Q: The target is tetratricopeptide repeat protein 28 from Rotaria magnacalcarata, possibly a single domain of it: MGDYTAALKALQNAYKIQEKTFQEGNQAFASTFSLYGRVYRSLKEYSKALSYFEKCLAIDRKALPEKHPHLGIRYSNIGDVHRLMGDYERALAFHQKALNIQENVKCNPLERATTYMNLGETYREMKDYTTALTYYQK

The starting design is a 65-residue minibinder: MTAAERELRRIFAKLNAVSDAQARLVADGGLSRRSYRRRLNRLSREYVELEDEADRFFDRIERAQ

Predicted complex (target, then binder):
């Protein structure tokens, strides 16, 4: 099991600097919160991970157009945490939000394929194998 | 130390270095507004790139399970 102490310390230092340097809503805060979310997800502290990913989403939603690709990434992060917590209804809802953006912005087909795989994985864990297979086929 | 642990430490050491560079830039009173903005934008891009690198690392660890 990895030691995440150094990562958390680096994020704490980054956050302190960002508070002194940037106004609320700067994208650097979103990146820092996203990384906190990934670290806590790896530690299986899903409630903390979700809290940080939601803070990240709040910043990006305020700063970016409604269909911006970065919002898709944030929705996917939240959906994945909900899946890991077993909250499949919310996981599906957030991954569908990501897909809605990706179908309307055609700049990265790899992101759309990843979202289809995430939906398929969620349905597979729900034991809806027919629906899961449909998403795995792309 | 495993290769995965070494890579994690490397990524977050770079993150800390970018954070330190941001602190030094903020403390520097001798730059023009344009030069300050340009350097700050570059450091901000590096920070986002490190977020992306970390995300790919975490994805790899999870797939290896």
């Amino acid at each position: 099991m990895g030691d995440y102490t150094a990562a958390l310390k680096a994020l704490q230092n980054a956050y302190k600097i960002q508070e002194k340097t940037f106004q609320e809503g700067n994208q650097a805060f979103a990146s820092t919160f996203s990384l906190y979310g990934r670290v806590y997800r790896s530690l299986k502290e899903y409630s903390k991970a979700l809290s940080y990913f939601e803070k990240c989403l709040a910043i990006d939603r305020k700063a970016l157009p409604e269909k911006h690709p970065h919002l898709g990434i944030r929705y996917s992060n939240i959906g994945d945490v909900h899946r890991l917590m077993g909250d499949y209804e919310r996981a599906l809802a957030f991954h569908q939000k990501a897909l809605n953006i990706q179908e309307n912005v055609k700049c990265n087909p790899l992101e759309r394929a990843t979202t289809y795989m995430n939906l398929g994985e969620t349905y597979r864990e729900m034991k809806d194998y027919t629906t899961a297979l449909t998403y795995y086929q792309k | 130390m495993t290769a995965a642990e070494r890579e994690l430490r490397r990524i977050f050491a770079k993150l800390n270095a970018v954070s330190d560079a941001q602190a030094r830039l903020v403390a520097d009173g001798g730059l023009s507004r344009r030069s300050y903005r340009r350097r700050l934008n570059r450091l901000s891009r590096e920070y986002v790139e490190l977020e992306d690198e970390a995300d790919r690392f975490f994805d790899r660890i999870e797939r290896a399970q």

Where do they meet?

A: On a mostly helical site. The binder's first helix lies along the target's Y4, A7, A10, L11, A14, I17 and T21. Its second helix covers the target's F22, S31, L35 and V39 and sets acidic side chains against the target's R38 and R41. Every structure and binding effect described here is computed, not measured. Each design is compared with the baseline, the best sequence so far.

Q: What does F to I at position 12 do?

A: It is predicted to weaken binding greatly. The binder's F12, in the first helix, rests against the target's A7 and L11, and with isoleucine the model finds no reliable arrangement of the complex. A smaller side chain that branches near the backbone may be unable to cover the same surface.

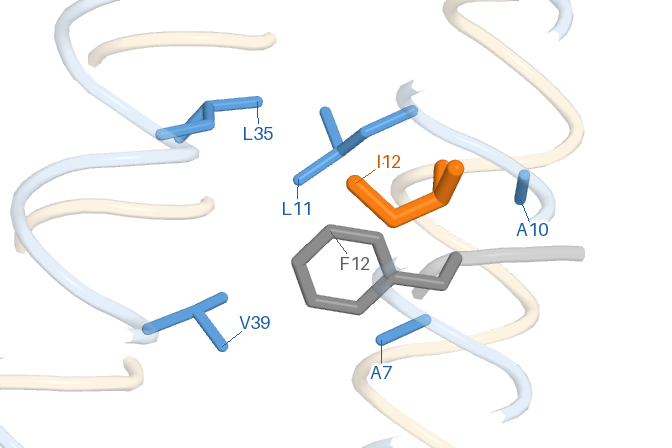
F to I at binder position 12, with the old side chain gray, the new one orange and the target's A7, A10, L11, L35 and V39 blue. The close-ups each come from a single predicted structure, whose polar contacts are dashed; a bond that most other predictions lack is treated as absent in the text.

Q: And F to D at position 58?

A: The predicted effect is strongly negative. From the second helix, F58 lies against the target's R38 and V39. Aspartate could in principle pair with that arginine, but the variant cannot be placed with confidence, which suggests that charge is no substitute for the ring's nonpolar surface.

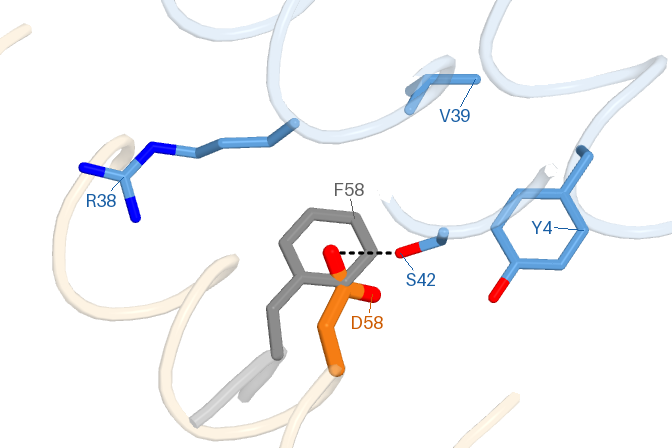
F to D at position 58, with the target's Y4, R38, V39 and S42.

Q: How about S to Y at position 19?

A: That design is far less likely to bind, by the model. The small S19 of the first helix sits against the target's A14. No dependable structure emerges with tyrosine, possibly because its ring needs more room than the helices leave.

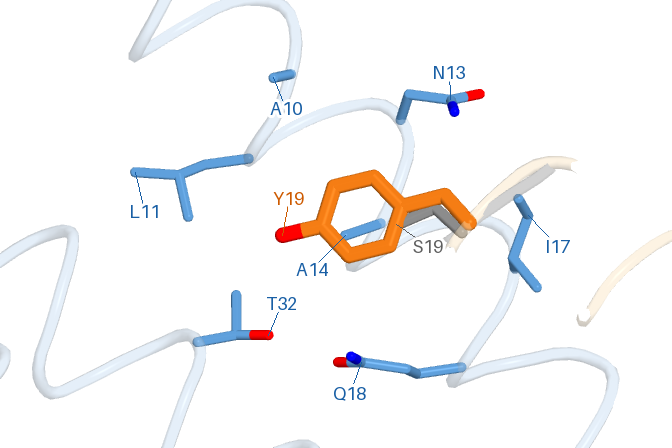
S to Y at position 19, overlaid on the baseline's pose, with target residues including A10, A14 and I17.

Q: What comes of A to L at position 23?

A: Predicted binding is sharply reduced. One turn beyond S19, the binder's A23 meets the target's I17. The leucine variant's placement is uncertain, but a bulky target side chain may simply fit better opposite a small one.

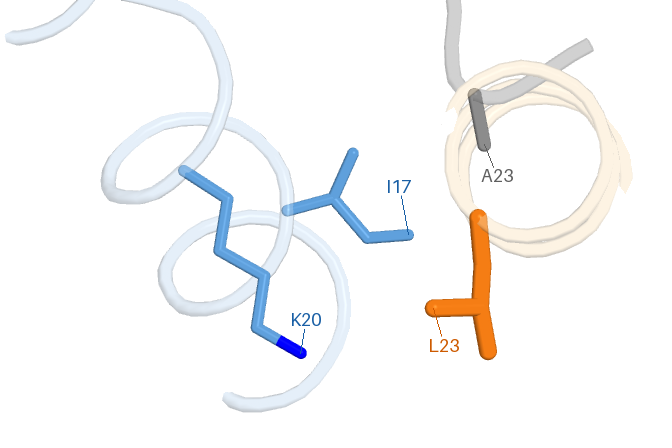
A to L at position 23, beside the target's I17 and K20.

Q: What about S to L at position 19?

A: It underperforms in silico. Serine's contact with the target's A14 gives way to a complex the model cannot settle. Leucine would suit a nonpolar neighbor chemically, so size is the likelier problem.

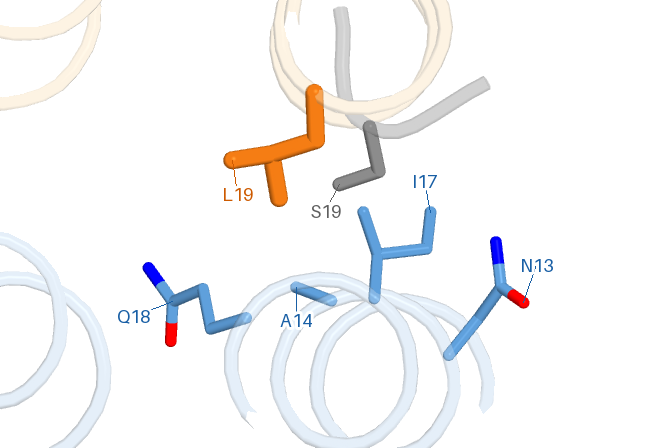
S to L at position 19, with the target's N13, A14, I17 and Q18.

Q: How does D to Y at position 55 fare?

A: The change has a large negative predicted effect. D55, in the second helix, forms a salt bridge with the target's R38. Tyrosine removes the charge and adds bulk, and without a trustworthy structure this design cannot tell those effects apart.

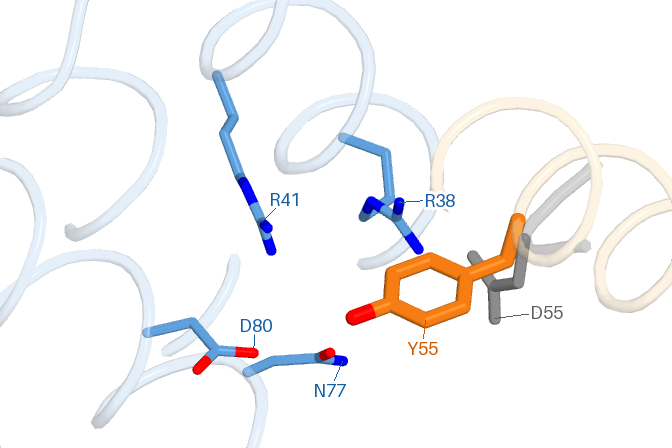
D to Y at position 55, overlaid on the baseline's pose, with the target's R38, R41, N77 and D80.

Q: And F to V at position 12?

A: Predicted binding is much reduced. The model no longer places the binder reliably. Valine is smaller still than isoleucine and presumably falls short of the target's A7 and L11, which phenylalanine reaches.

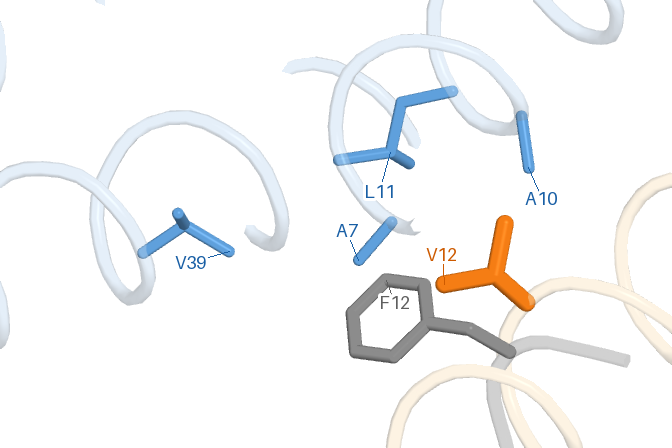
F to V at position 12, with the target's A7, A10, L11 and V39.

Q: What happens with E to R at position 62?

A: Predicted binding is essentially unchanged. Near the end of the second helix, E62 pairs with the target's R38 and R41. Arginine bridges to the target's D80 instead, though close to the like charge of the target's R83, while the binder's D55 settles against the target's R38. Gains and losses may cancel. The starting design remains the baseline.

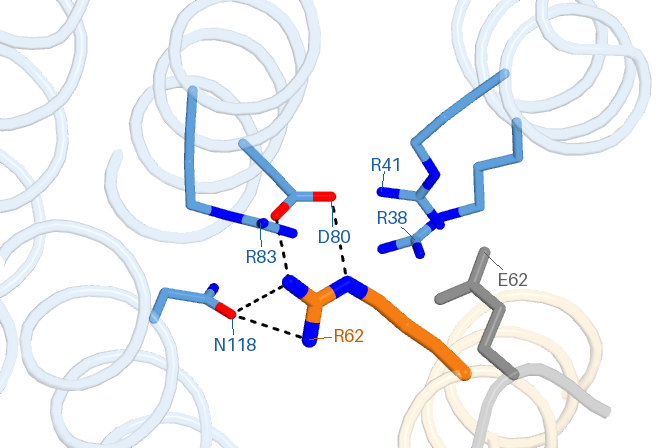
E to R at position 62, with target residues including R38, R41, D80 and R83.

Q: What does E to A at position 51 do?

A: It is predicted to strengthen binding greatly, and this design becomes the baseline. E51, in the second helix, hydrogen bonds to the target's S31 and S34, touches its S31 and L35, and forms a salt bridge with its R74. Alanine keeps only the L35 contact. Elsewhere, the binder's F12 and F58 now reach that same leucine and its V48 meets the target's Q27, while its L8 leaves the target's Y4.

A plausible reading is that burying a long, charged side chain beside leucine costs more than its polar bonds repay, and that alanine lets the surrounding nonpolar groups close in.

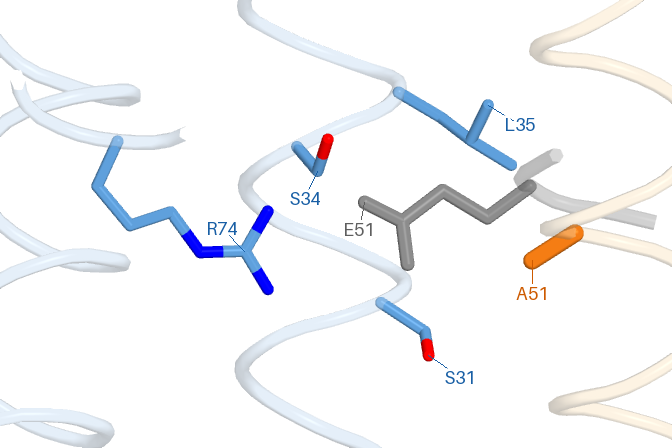
E to A at position 51, with the target's S31, S34, L35 and R74.

Q: With A51 in place, what about Q to Y at position 22?

A: The design is less likely to bind, by the model. Q22, in the first helix, only grazes the target's I17 and F22, whereas tyrosine rests against both. That looks favorable, so the contacts do not explain the result.

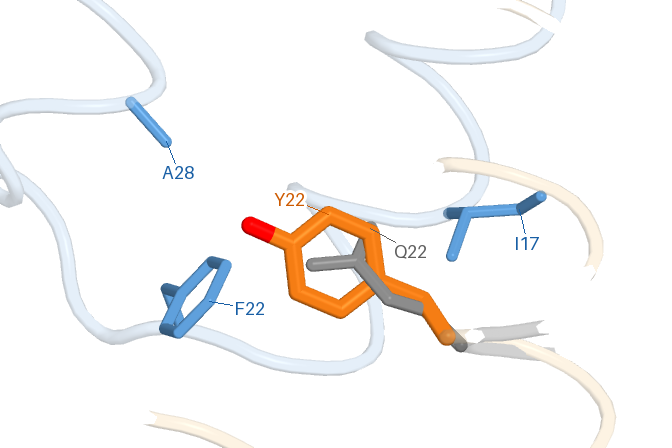
Q to Y at binder position 22, with the target's I17, F22 and A28.

Q: And S to V at position 19?

A: It underperforms the baseline in silico by a wide margin. Valine keeps the contact with the target's A14 and adds its I17. The binder's Y47 and A51 also pick up the target's Q18 and S31, respectively, but the baseline's hydrogen bond from binder D20 to target N13 disappears. Valine's branching may crowd this close approach, and it is also poorly suited to helices.

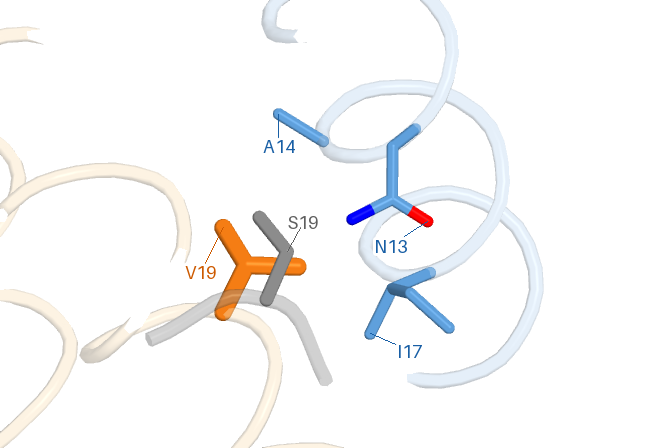
S to V at position 19, with the target's N13, A14 and I17.

Q: How does R to Q at position 9 turn out?

A: The predicted effect is about neutral, and the change is not kept. Either side chain at this first-helix position merely brushes the target's D3, so the charge probably contributes little.

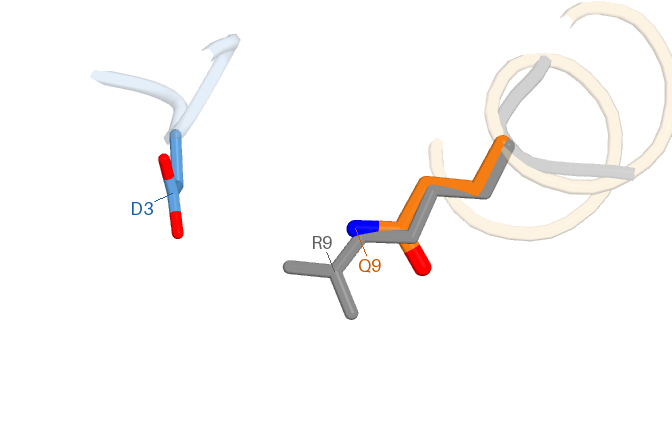
R to Q at position 9, near the target's D3.

Q: What about S to N at position 19?

A: Predicted binding is reduced. Asparagine retains the contact with the target's A14, reaches its I17 and hydrogen bonds to the backbone of its A10, while the binder's E62 comes to lie against the target's R41. However, the binder's N16 and D20 lose their hydrogen bonds to the target's N13, and its F12 loses touch with the target's A10. Like tyrosine, leucine and valine, asparagine is larger than serine, which points to limited space.

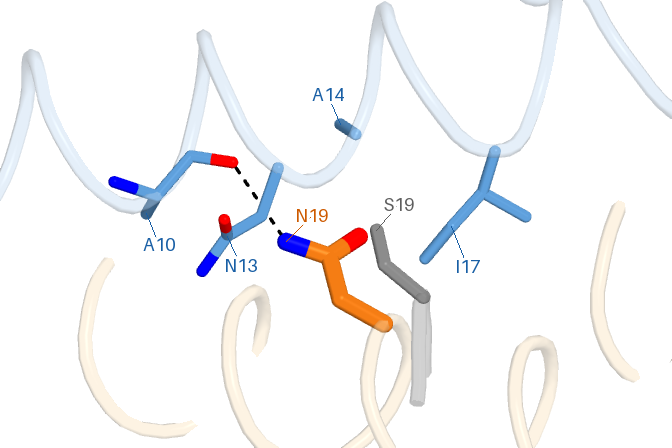
S to N at position 19, with the target's A10, N13, A14 and I17.

Q: What comes of F to L at position 12?

A: It is predicted to weaken binding severely. In this baseline, F12 nestles among the target's A7, A10, L11 and L35, and the leucine variant has no well-defined position on the target. Leucine is nonpolar and favors helices, so the ring's size and flat shape seem to matter.

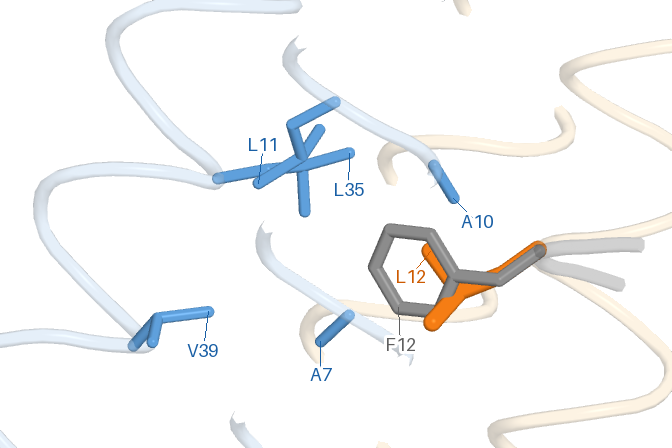
F to L at position 12, with the target's A7, A10, L11, L35 and V39.

Q: And D to N at position 55?

A: Predicted binding is improved, so N55 joins A51 in the baseline. Aspartate's salt bridge with the target's R38 is replaced by hydrogen bonds to the target's S34 and R38. The binder's A54 gains contact with the target's L35 and its E62 leans on the target's R41, though its F12 slips away from the target's A10.

Asparagine is about the size of aspartate, but it can donate as well as accept hydrogen bonds and costs less to shield from water, which may suit this spot. Since the charge appears dispensable, tyrosine's trouble here more likely comes from its bulk.

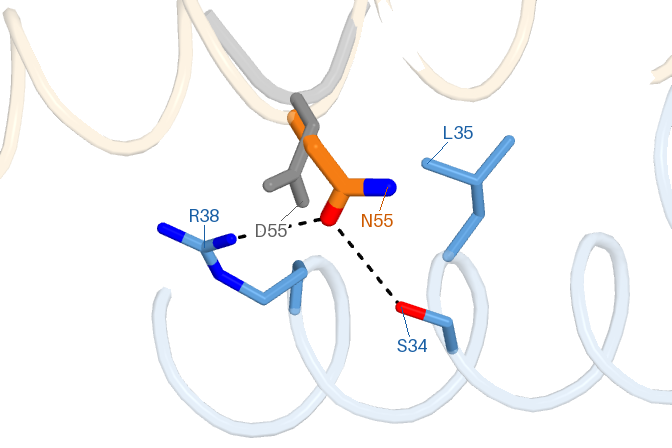
D to N at position 55, with the target's S34, L35 and R38.

Q: On that baseline, what does V to N at position 26 do?

A: It leaves predicted binding about the same and is not carried forward. V26, late in the first helix, touches the target's T21, and asparagine hydrogen bonds to it instead. Threonine has both a methyl and a hydroxyl, which may be why either partner serves.

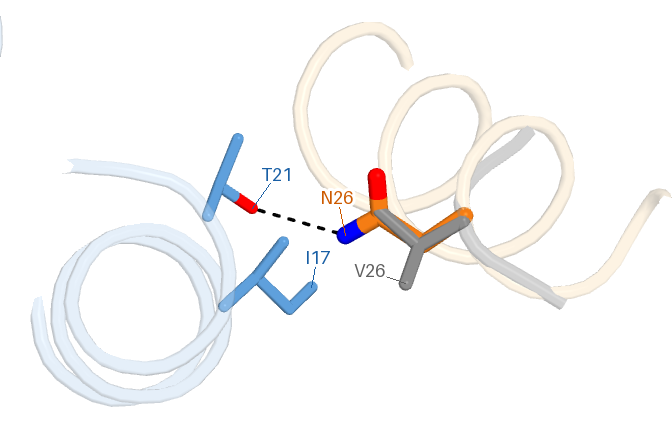
V to N at binder position 26, with the target's I17 and T21.

Q: How about D to L at position 20?

A: It performs on a par with the baseline in silico, so D20 stays. Leucine gives up this first-helix residue's hydrogen bond to the target's N13 and finds no lasting partner. Meanwhile, the binder's Q22 and V26 move against the target's I17, with V26 leaving the target's T21. The hydrogen bond may be worth little, or the shifted packing may offset its loss.

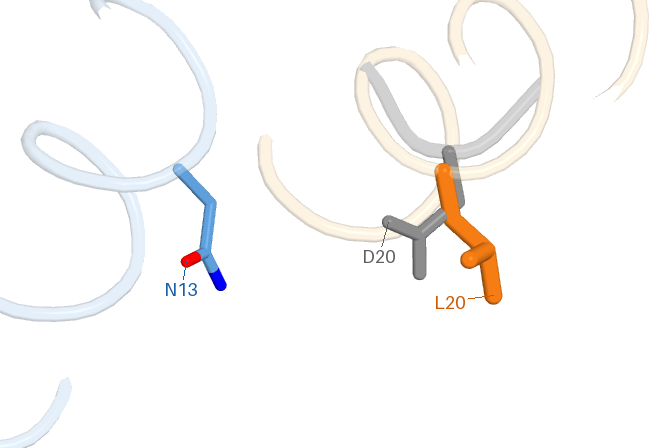
D to L at position 20, near the target's N13.

Q: What happens with F to Y at position 12?

A: The design is much less likely to bind, by the model. F12 here contacts the target's A7, L11 and L35, while tyrosine yields no convincing complex. Its added hydroxyl probably finds neither room nor a polar partner among those side chains.

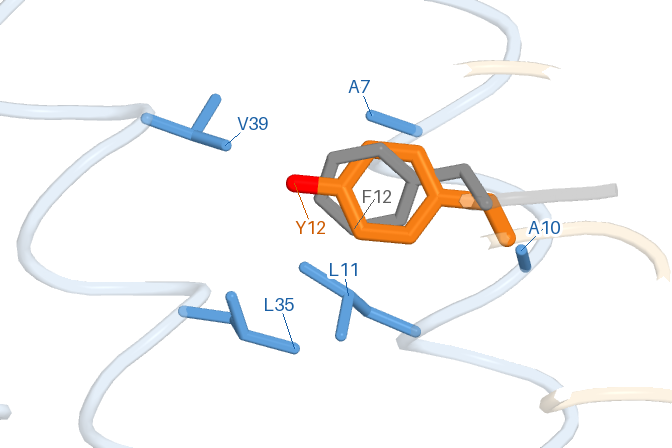
F to Y at position 12, with the target's A7, A10, L11, L35 and V39.

Q: And F to L at position 12, now with N55 present?

A: The predicted effect is again strongly negative. Without the ring against the target's A7, L11 and L35, the binder's placement is once more uncertain. N55 apparently cannot compensate.

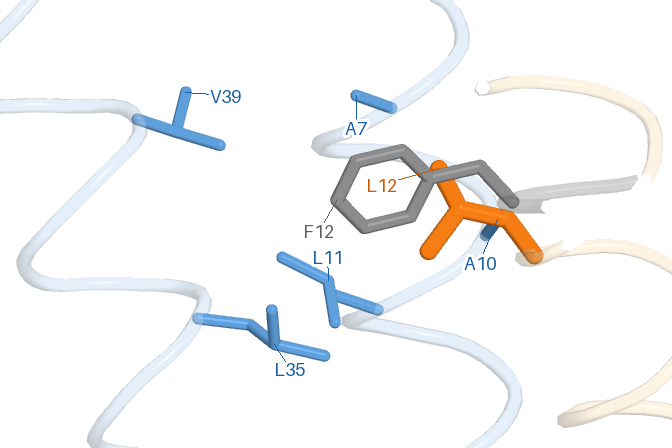
F to L at position 12, among the target's A7, A10, L11, L35 and V39.

Q: Which design is best overall?

A: The one combining E to A at position 51 with D to N at position 55. It far outperforms the starting design in silico, and its interface is predicted with confidence. Its sequence is: MTAAERELRRIFAKLNAVSDAQARLVADGGLSRRSYRRRLNRLSREYVELADEANRFFDRIERAQ

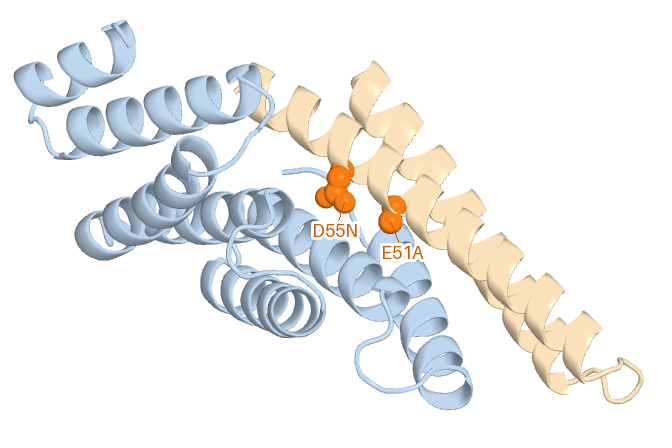
The whole final complex, with the target pale blue, the binder pale orange and the changed side chains, A51 and N55, as orange spheres.

Q: So what does this target want from a binder?

A: The predictions favor a close-fitting nonpolar core around the target's L35. The binder's F12 and F58 both reach it, with the small A51 and A54 alongside. Position 12 accepts none of isoleucine, valine, leucine or tyrosine in place of phenylalanine. Small side chains are also favored at binder positions 19 and 23: serine opposite the target's A14 and alanine opposite its I17.

Beside that core, the predictions favor a compact, neutral asparagine at position 55, bonding to the target's S34 and R38. The binder's N16, L40, Y47, V48 and D59 also make contacts, though no design tests them. Binder positions 9, 20, 26 and 62 each tolerate the one change tried.

What the predictions disfavor is glutamate at 51, aspartate at 58, and extra bulk at 19, 22, 23 or 55, even where a larger side chain adds contacts.